# Designing a nanobody against a transport-associated OB domain

The target is a transport-associated OB type 2 domain-containing protein from Hyphomicrobiales.

Target sequence, possibly one domain of the protein: MVAIIRPERLRISTPGAPRSTDADQRQSVIGTVADTVYAGPLRKYHVQAGTRMLTVREHVASGQQVYSPGDQVRVDWLRSDVRFVTL

Starting nanobody, numbered sequentially rather than by an antibody scheme: QVQLQESGGGLVQAGDSLRLSCAASGRSISTYIMGWFRQAPGKEREFVAASYDGTVTTDSVKGRFTISRNNAKNTVYLQMNSLKPEDTAVYYCVAFSLFSRIDLDNPDDADYWGQGTQVTVSS

All structures and binding effects here are computed, not measured, and reflect how a prediction model judges the interface.

## 1. p.Ser51Ala/p.Tyr52His/p.Leu104Phe

The binder's Ser51 grazes target Phe84. Its Tyr52 hydrogen-bonds to target Gln27 and Trp77 and rests against Arg79 and Val82, while its Leu104 nestles among target Met1, Val2 and Phe84. How does this mutant change affinity?

It probably lowers it sharply, so the starting design remains the parent. No reliable complex emerges. Two well-connected side chains change together, and either could be responsible.

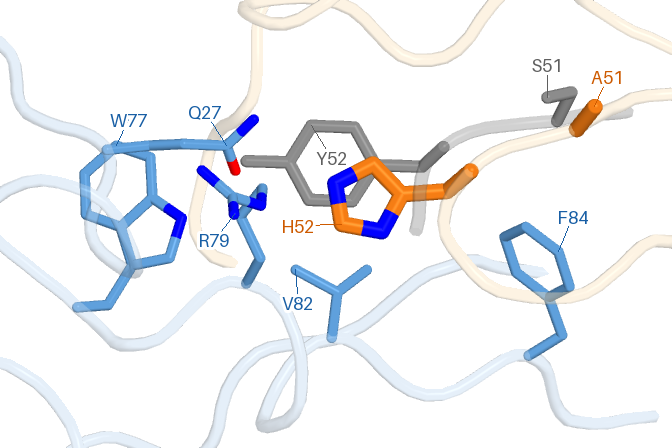
Binder p.Tyr52His/p.Ser51Ala near target Gln27, Trp77 and Phe84, with old side chains gray, new ones orange and target residues blue. Here and below, any dashes link polar atoms that lie close in one sampled model; the discussion ignores those that don't recur across predictions.

## 2. p.Ile33Val/p.Gly54Tyr

Binder Ile33, in CDR1, leans on target Phe84, which Gly54 in CDR2 only brushes. In short, what is the expected effect on binding?

It is expected to diminish, and the parent stays. Both new side chains meet Phe84, and Tyr54 hydrogen-bonds to the target backbone at Val82 and Arg83. Binder Asp53 gains a salt bridge with target Arg79 but leaves Ser80, and binder Ala50 loses Phe84. The new polar contacts may not repay the disturbed packing.

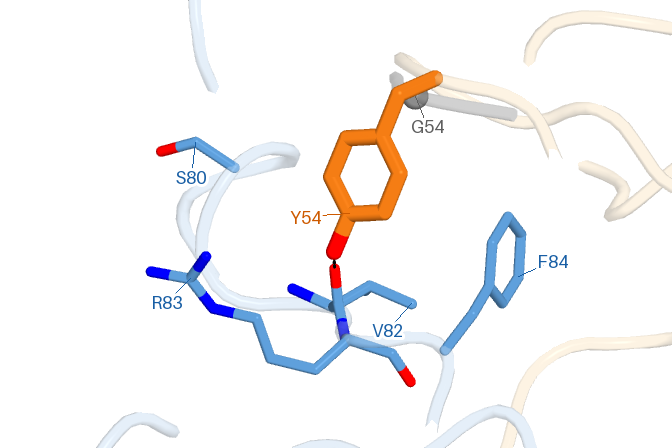
Binder p.Gly54Tyr beside target Ser80, Val82, Arg83 and Phe84.

## 3. p.Ile33Leu/p.Asp103Ser

Binder Ile33 lies against target Phe84, and CDR3's Asp103 skims target Met1 and Val2. Does this pair compromise recognition?

Yes, predicted recognition suffers badly, and the parent is kept. Both new residues retain the old contacts. Binder Arg101 gains target Ile4, while binder Ala50 loses Phe84. These small shifts do not explain so large a drop.

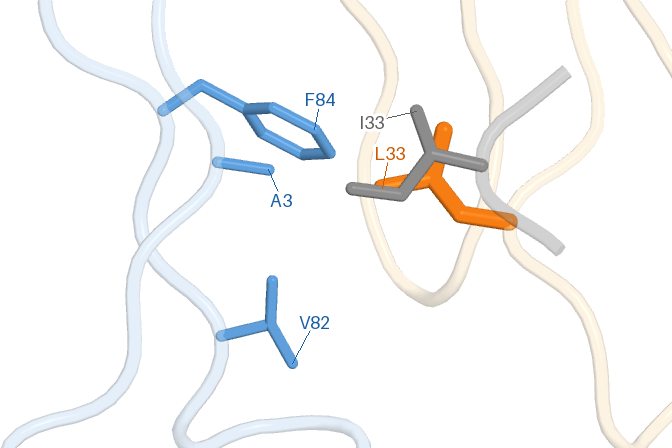
Binder p.Ile33Leu near target Ala3, Val82 and Phe84.

## 4. p.Ile102Trp/p.Asp103Phe

Binder Ile102 pairs its backbone with Ala3 in a target strand, and neighboring Asp103 lightly touches target Met1 and Val2. Judge this mutant: does binding drop?

Yes, it is predicted to drop steeply, leaving the parent in place. The model finds no dependable binding arrangement. Adjacent bulky aromatics may keep CDR3 from lying along the strand.

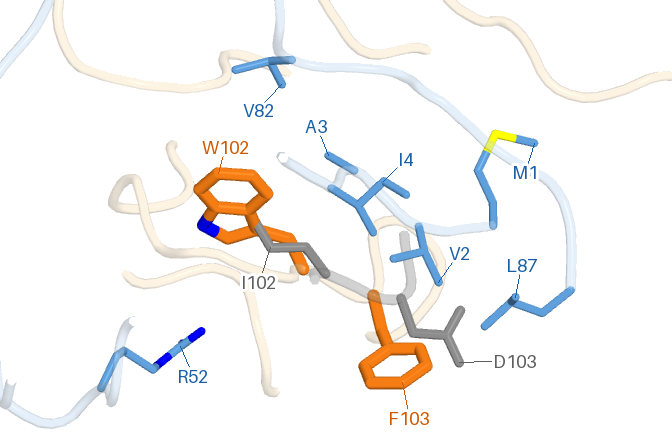
Binder p.Ile102Trp/p.Asp103Phe by target Met1, Val2, Ala3 and Ile4.

## 5. p.Ser30Asn/p.Tyr52Asn

The backbone of binder Ser30 hydrogen-bonds to target Arg79, and binder Tyr52 spans target Gln27, Trp77, Arg79 and Val82. Plainly, does this mutant help or harm binding?

It harms modelled binding and is dropped. Asn30 hydrogen-bonds with target Arg26, Gln27 and Arg79. Asn52 reaches Gln27, Arg79 and Phe84 but gives up Trp77 and Val82, and binder Thr31 loses its bond to Gln27. A small amide probably cannot replace tyrosine's reach and packing surface.

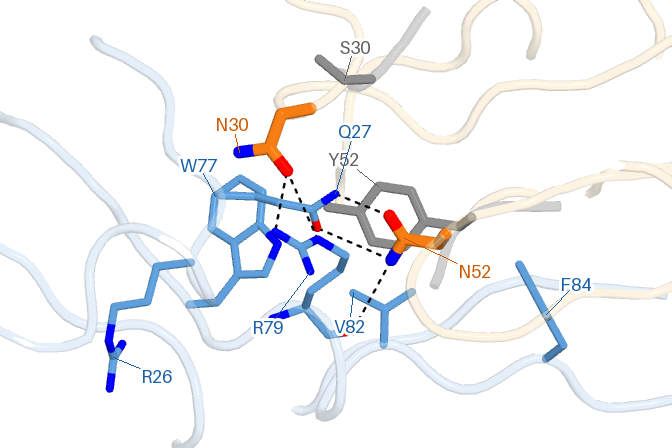
Binder p.Tyr52Asn/p.Ser30Asn among target Arg26, Gln27, Trp77 and Arg79.

## 6. p.Thr57Tyr/p.Ser100Asn

Binder Thr57 has no consistent target contact. Binder Ser100 pairs backbones with target Ile5 and hydrogen-bonds to the backbone of Thr55. How does affinity respond?

It probably rises, and this mutant becomes the parent. Asn100 keeps those bonds, adds a side-chain bond to Ile5's backbone and rests against Thr55. Tyr57 just reaches target Met1, while binder Ser30 and Ala50 lose Arg79 and Phe84, respectively. An amide bridging target strands is a plausible gain, though neither substitution is tested alone.

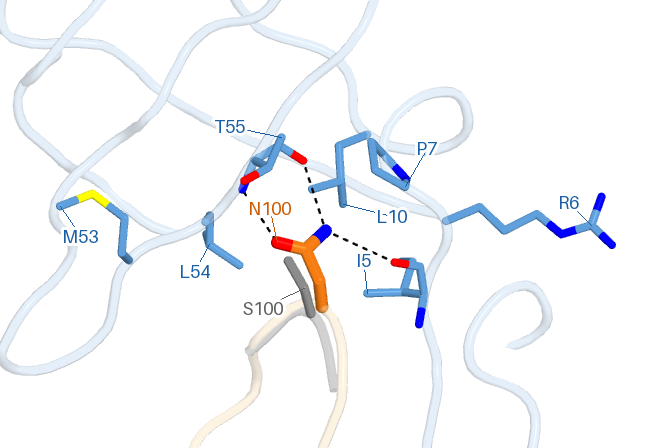
Binder p.Ser100Asn near target Ile5, Pro7 and Thr55.

## 7. p.Leu104Tyr/p.Asp111Tyr

Binder Leu104 pairs backbones with target Met1 and sits against Val2 and Phe84. Binder Asp111 forms a salt bridge with target Arg52. Briefly, what should happen to binding?

It is expected to diminish greatly, so the parent stands. No trustworthy complex is predicted. Tyrosine may crowd leucine's hydrophobic niche, and the lost charge pair could add to the cost.

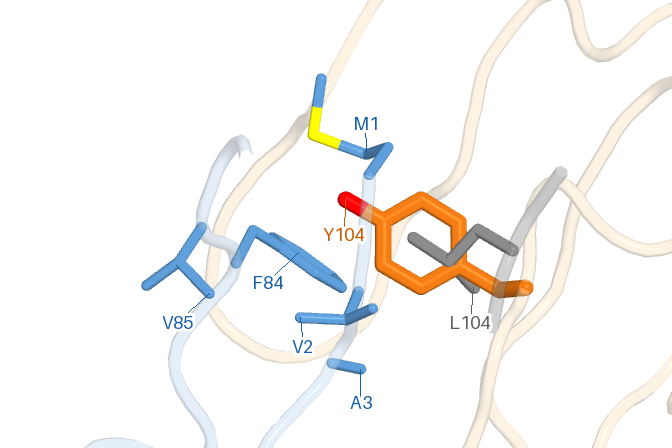
Binder p.Leu104Tyr, overlaid on the parent's pose, near target Met1, Val2, Ala3 and Phe84.

## 8. p.Ser97Glu/p.Arg101Tyr

In the binder's CDR3, Ser97 makes no lasting target contact, and Arg101 only skims target Val2, Ala3, Ile4 and Leu87. Is recognition compromised?

No, predicted recognition improves greatly, making this the new parent. Tyr101 settles against Val2 and Ile4, while Glu97 brushes target Ala49, Thr51 and Arg52. A ring likely suits that hydrophobic strand better than a charged arginine. Glutamate near Arg52 may also contribute, although no salt bridge appears.

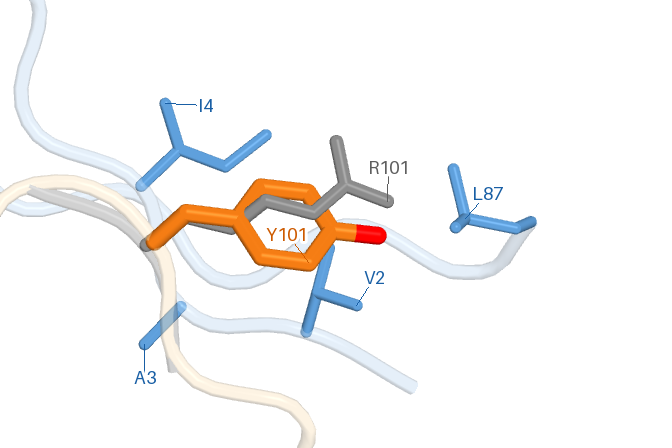
Binder p.Arg101Tyr beside target Val2, Ala3, Ile4 and Leu87.

## 9. p.Ser51Gly/p.Gly54Lys

Binder Ser51 and Gly54 both make glancing contact with target Phe84. Judge the pair: does binding fall?

Yes, it is predicted to fall, and the parent is retained. Gly51 still grazes Phe84, Lys54 lies against it, and binder Phe99 gains target Met53. However, binder Tyr52 leaves target Gln27, and binder Thr31 trades its hydrogen bond there for packing. Moving a glycine within CDR2 may reshape the loop.

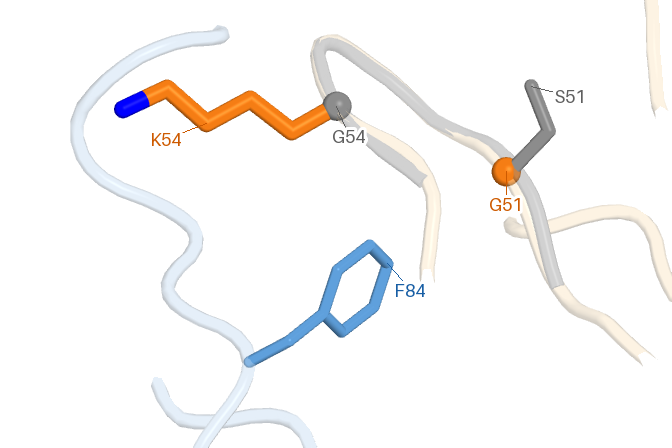
Binder p.Gly54Lys/p.Ser51Gly next to target Phe84.

## 10. p.Tyr57Asn/p.Ile102Leu

Binder Tyr57 brushes target Met1, and binder Ile102 meets target Ala3 through both backbone and side chain. Do these substitutions help or harm?

They harm modelled binding severely and are discarded. Leu102 keeps both kinds of contact, and Asn57 grazes target Phe84. Contacts shuffle elsewhere: binder Val56 loses Met1 as Thr58 gains it, and binder Leu98 loses target Val82. Isoleucine's β-branch may favor strand pairing, but the contacts leave the size of the loss unexplained.

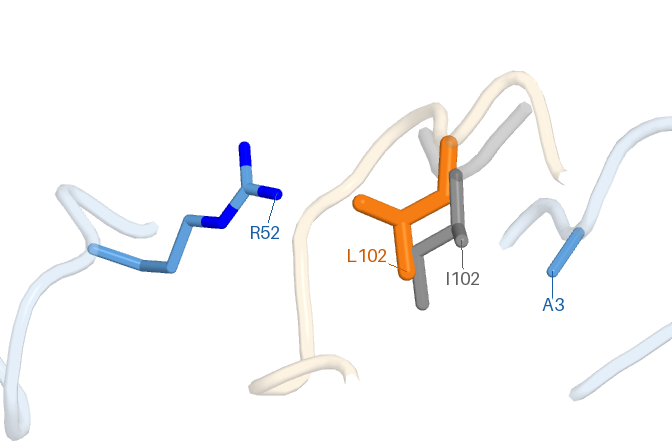
Binder p.Ile102Leu near target Ala3 and Arg52.

## 11. p.Tyr52Trp/p.Leu98Lys

Binder Tyr52 hydrogen-bonds to target Gln27 and Trp77, while binder Leu98 presses against Trp77 and Val82. What does this mutant do to affinity?

It probably lowers it drastically, and the parent stays. The complex cannot be modelled with confidence. Tryptophan lacks tyrosine's hydroxyl and lysine brings charge to a hydrophobic patch, so either could be at fault.

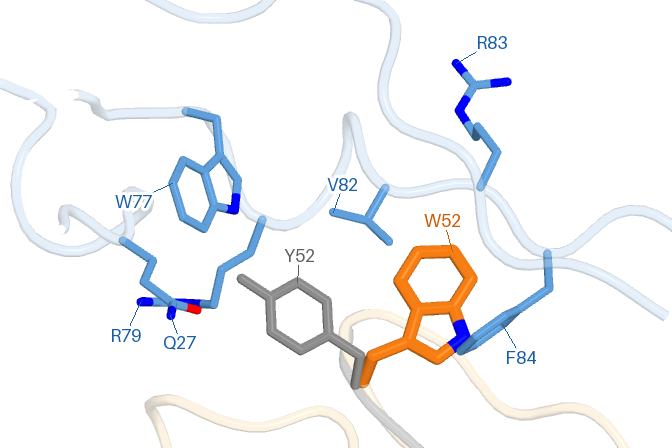
Binder p.Tyr52Trp, overlaid on the parent's pose, among target Gln27, Trp77, Arg79 and Val82.

## 12. p.Val56Leu/p.Leu98Ile/p.Phe99Ala

Binder Val56 contacts target Met1 and Phe84, Leu98 contacts target Trp77 and Val82, and Phe99 lies against target Arg52. What effect is expected?

Binding is expected to improve, and this mutant takes over as parent. Leu56 keeps both partners, Ile98 keeps only Trp77, and Ala99 still meets Arg52, so a ring seems unnecessary there. Leucine may fill the space by Met1 better, but the contacts do not reveal which substitution matters.

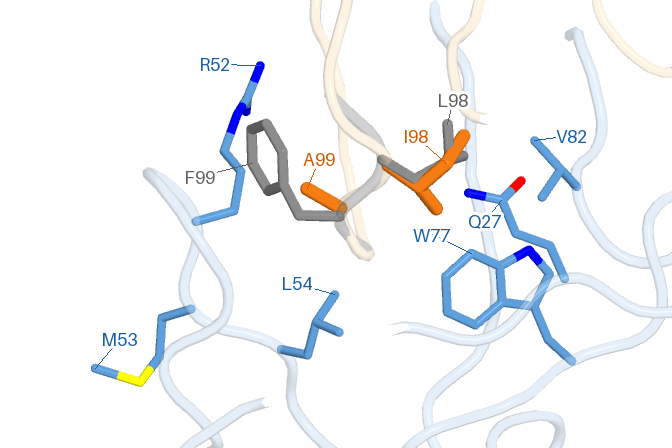
Binder p.Leu98Ile/p.Phe99Ala near target Arg52, Trp77 and Val82.

## 13. p.Thr31Pro/p.Asp53Trp/p.Asp111Leu

Binder Thr31 bonds through its backbone to target Gln27, and Asp53 rests on the target's helical Arg79 and Ser80. Binder Asp111 hydrogen-bonds to target Thr51 and pairs with Arg52. Does this mutant compromise recognition?

No, predicted recognition is about the same, and the parent is kept. Pro31, Trp53 and Leu111 lie against Gln27, the helix and Thr51, respectively. The salt bridge goes and binder Tyr52 leaves Gln27, but binder Ser30 now bonds to Gln27 and Glu97 to Thr51's backbone. Gains and losses may cancel.

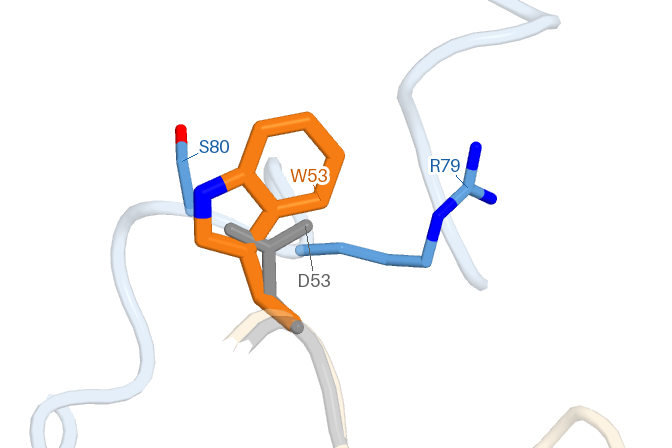
Binder p.Asp53Trp beside target Arg79 and Ser80.

## 14. p.Leu56Ile/p.Asn100Leu

Binder Leu56 contacts target Met1 and Phe84, and the side chain of binder Asn100 bonds to the target backbone at Ile5 and Thr55. Weigh up this mutant: does binding drop?

Yes, it is predicted to drop, so the parent continues. Ile56 keeps the same partners. Leu100 preserves backbone pairing and touches Ile5, Pro7 and Thr55, but its side chain cannot hydrogen-bond. Leaving those backbone groups unsatisfied probably costs more than the packing returns.

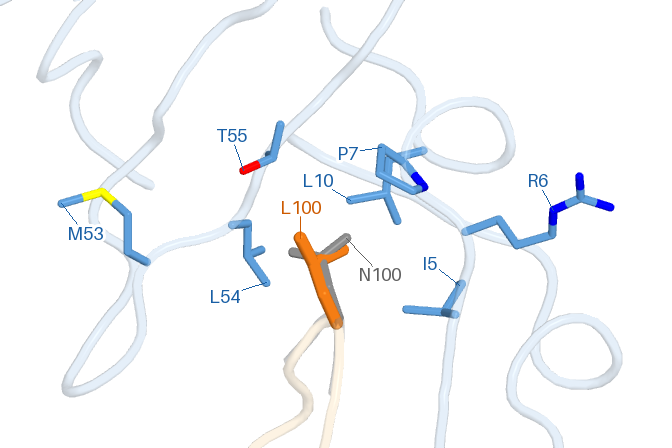
Binder p.Asn100Leu near target Ile5, Pro7 and Thr55.

## 15. p.Gly54Ala/p.Thr55Val

Binder Gly54 and Thr55 sit at the fringe of target Phe84. Put simply, does this pair help or harm?

Neither, really: modelled binding is about level, and the parent stays. Ala54 meets Phe84 more firmly, while Val55 still only grazes it. This part of CDR2 seems to accept small changes without rewarding them.

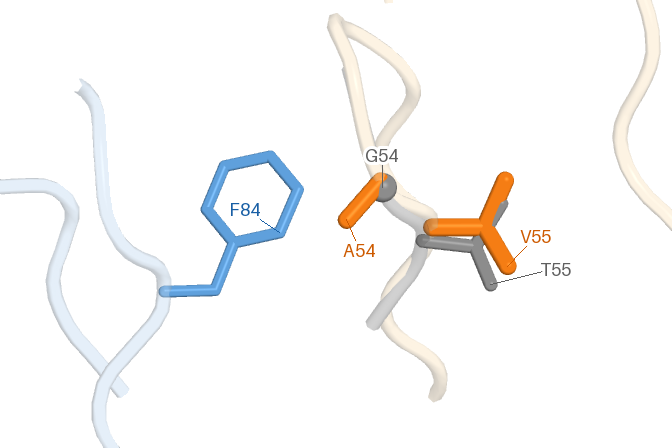
Binder p.Gly54Ala/p.Thr55Val next to target Phe84.

## 16. p.Leu104Tyr/p.Asp105His

Binder Leu104 sits among target Met1, Val2, Ala3 and Phe84, and binder Asp105 hydrogen-bonds to Met1's backbone. How is affinity affected?

It probably falls a long way, and the mutant is set aside. Both new residues keep their partners, and only binder Ile102's packing with Ala3 disappears. That alone hardly explains the loss, but every mutant with a ring at binder position 104 fares badly, suggesting a tight space.

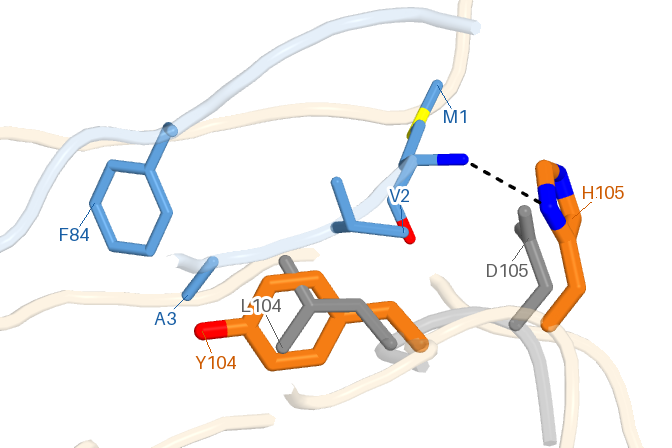
Binder p.Leu104Tyr/p.Asp105His by target Met1, Val2, Ala3 and Phe84.

## 17. p.Ser51Val/p.Asp53His/p.Glu97Gly

Binder Ser51 grazes target Phe84, Asp53 rests on target Arg79 and Ser80, and Glu97 skims the target from Ala49 to Arg52. In short, what is expected for binding?

It is expected to weaken, leaving the parent unchanged. Val51 and His53 keep the old contacts, and Gly97's backbone bonds to Arg52. Binder Thr31 and Tyr52 both lose their hydrogen bonds to target Gln27. That loss may matter, as may removing acidic side chains near target arginines.

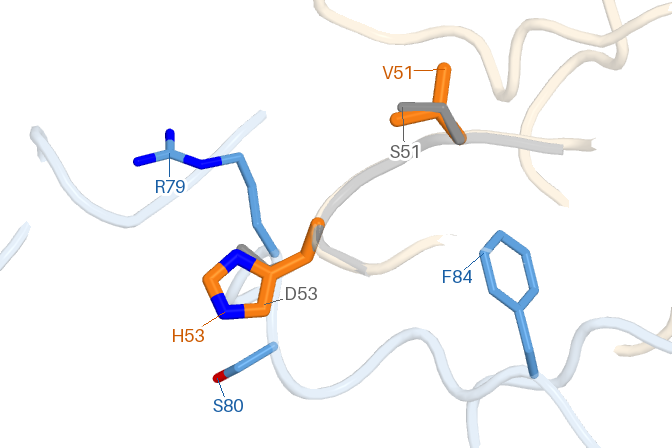
Binder p.Asp53His/p.Ser51Val near target Arg79, Ser80 and Phe84.

## 18. p.Tyr52Arg/p.Leu56Ala/p.Asp111Glu

Binder Tyr52 bonds to target Gln27 and Trp77, Leu56 covers target Met1 and Phe84, and Asp111 engages target Thr51 and Arg52. Is recognition compromised?

Yes, predicted recognition is severely compromised, and the parent remains. No credible binding arrangement emerges. Arginine may be repelled by target Arg79, and alanine removes hydrophobic surface, but their effects cannot be separated from that of the longer glutamate.

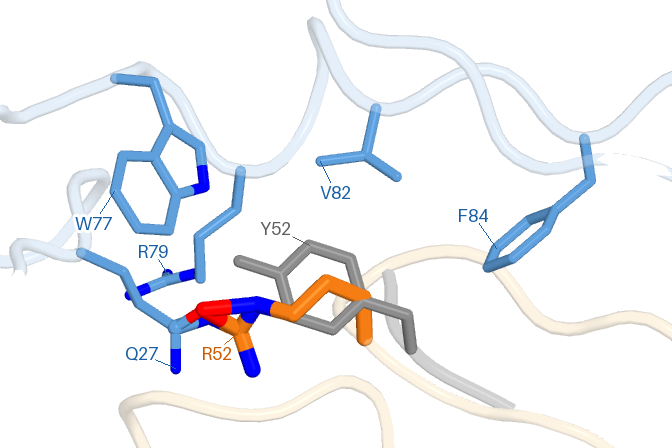
Binder p.Tyr52Arg among target Gln27, Trp77, Arg79 and Val82.

## The final design

The best design is mutant 12, which also inherits the substitutions of mutants 6 and 8. Altogether it carries p.Val56Leu/p.Thr57Tyr/p.Ser97Glu/p.Leu98Ile/p.Phe99Ala/p.Ser100Asn/p.Arg101Tyr. Its interface is modelled with confidence, and its predicted binding is far better than the starting design's.

Final sequence: QVQLQESGGGLVQAGDSLRLSCAASGRSISTYIMGWFRQAPGKEREFVAASYDGTLYTDSVKGRFTISRNNAKNTVYLQMNSLKPEDTAVYYCVAFEIANYIDLDNPDDADYWGQGTQVTVSS

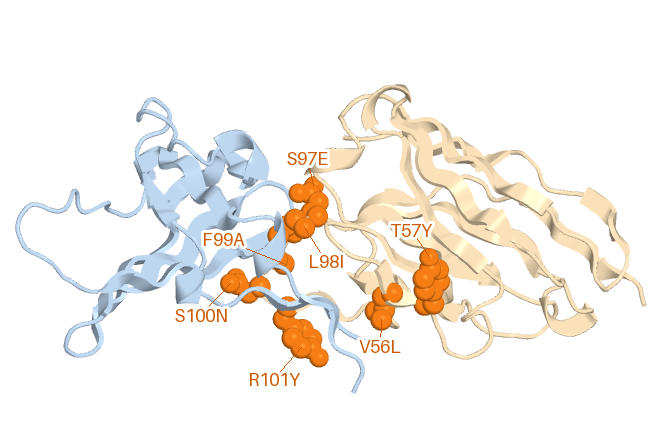
The final complex, with the target pale blue, the binder pale orange and side chains that differ from the start as orange spheres.

## What this target wants

The predictions favor a CDR3 that pairs with the target backbone from Met1 to Ile5 through binder positions 100, 102 and 104. They prefer a hydrogen-bonding amide at 100, tyrosine at 101 against target Val2 and Ile4, isoleucine at 102 and leucine at 104.

Around target Trp77 and Phe84, they favor aliphatic side chains: binder Ile33, Leu56 and Ile98. Binder Tyr52 supplies both a ring and hydrogen bonds to target Gln27 and Trp77, and every mutant replacing it fares worse. Near target Arg52, binder Glu97 and Asp111 suit the positive charge, although the salt bridge appears replaceable and alanine suffices at binder position 99.

The predictions discourage rings at binder positions 102 and 104, long or bulky side chains at 54, and replacing Ser51 or Asp103. Extra contacts alone do not assure better predicted binding. Because substitutions always come in groups, each single-position preference remains an inference.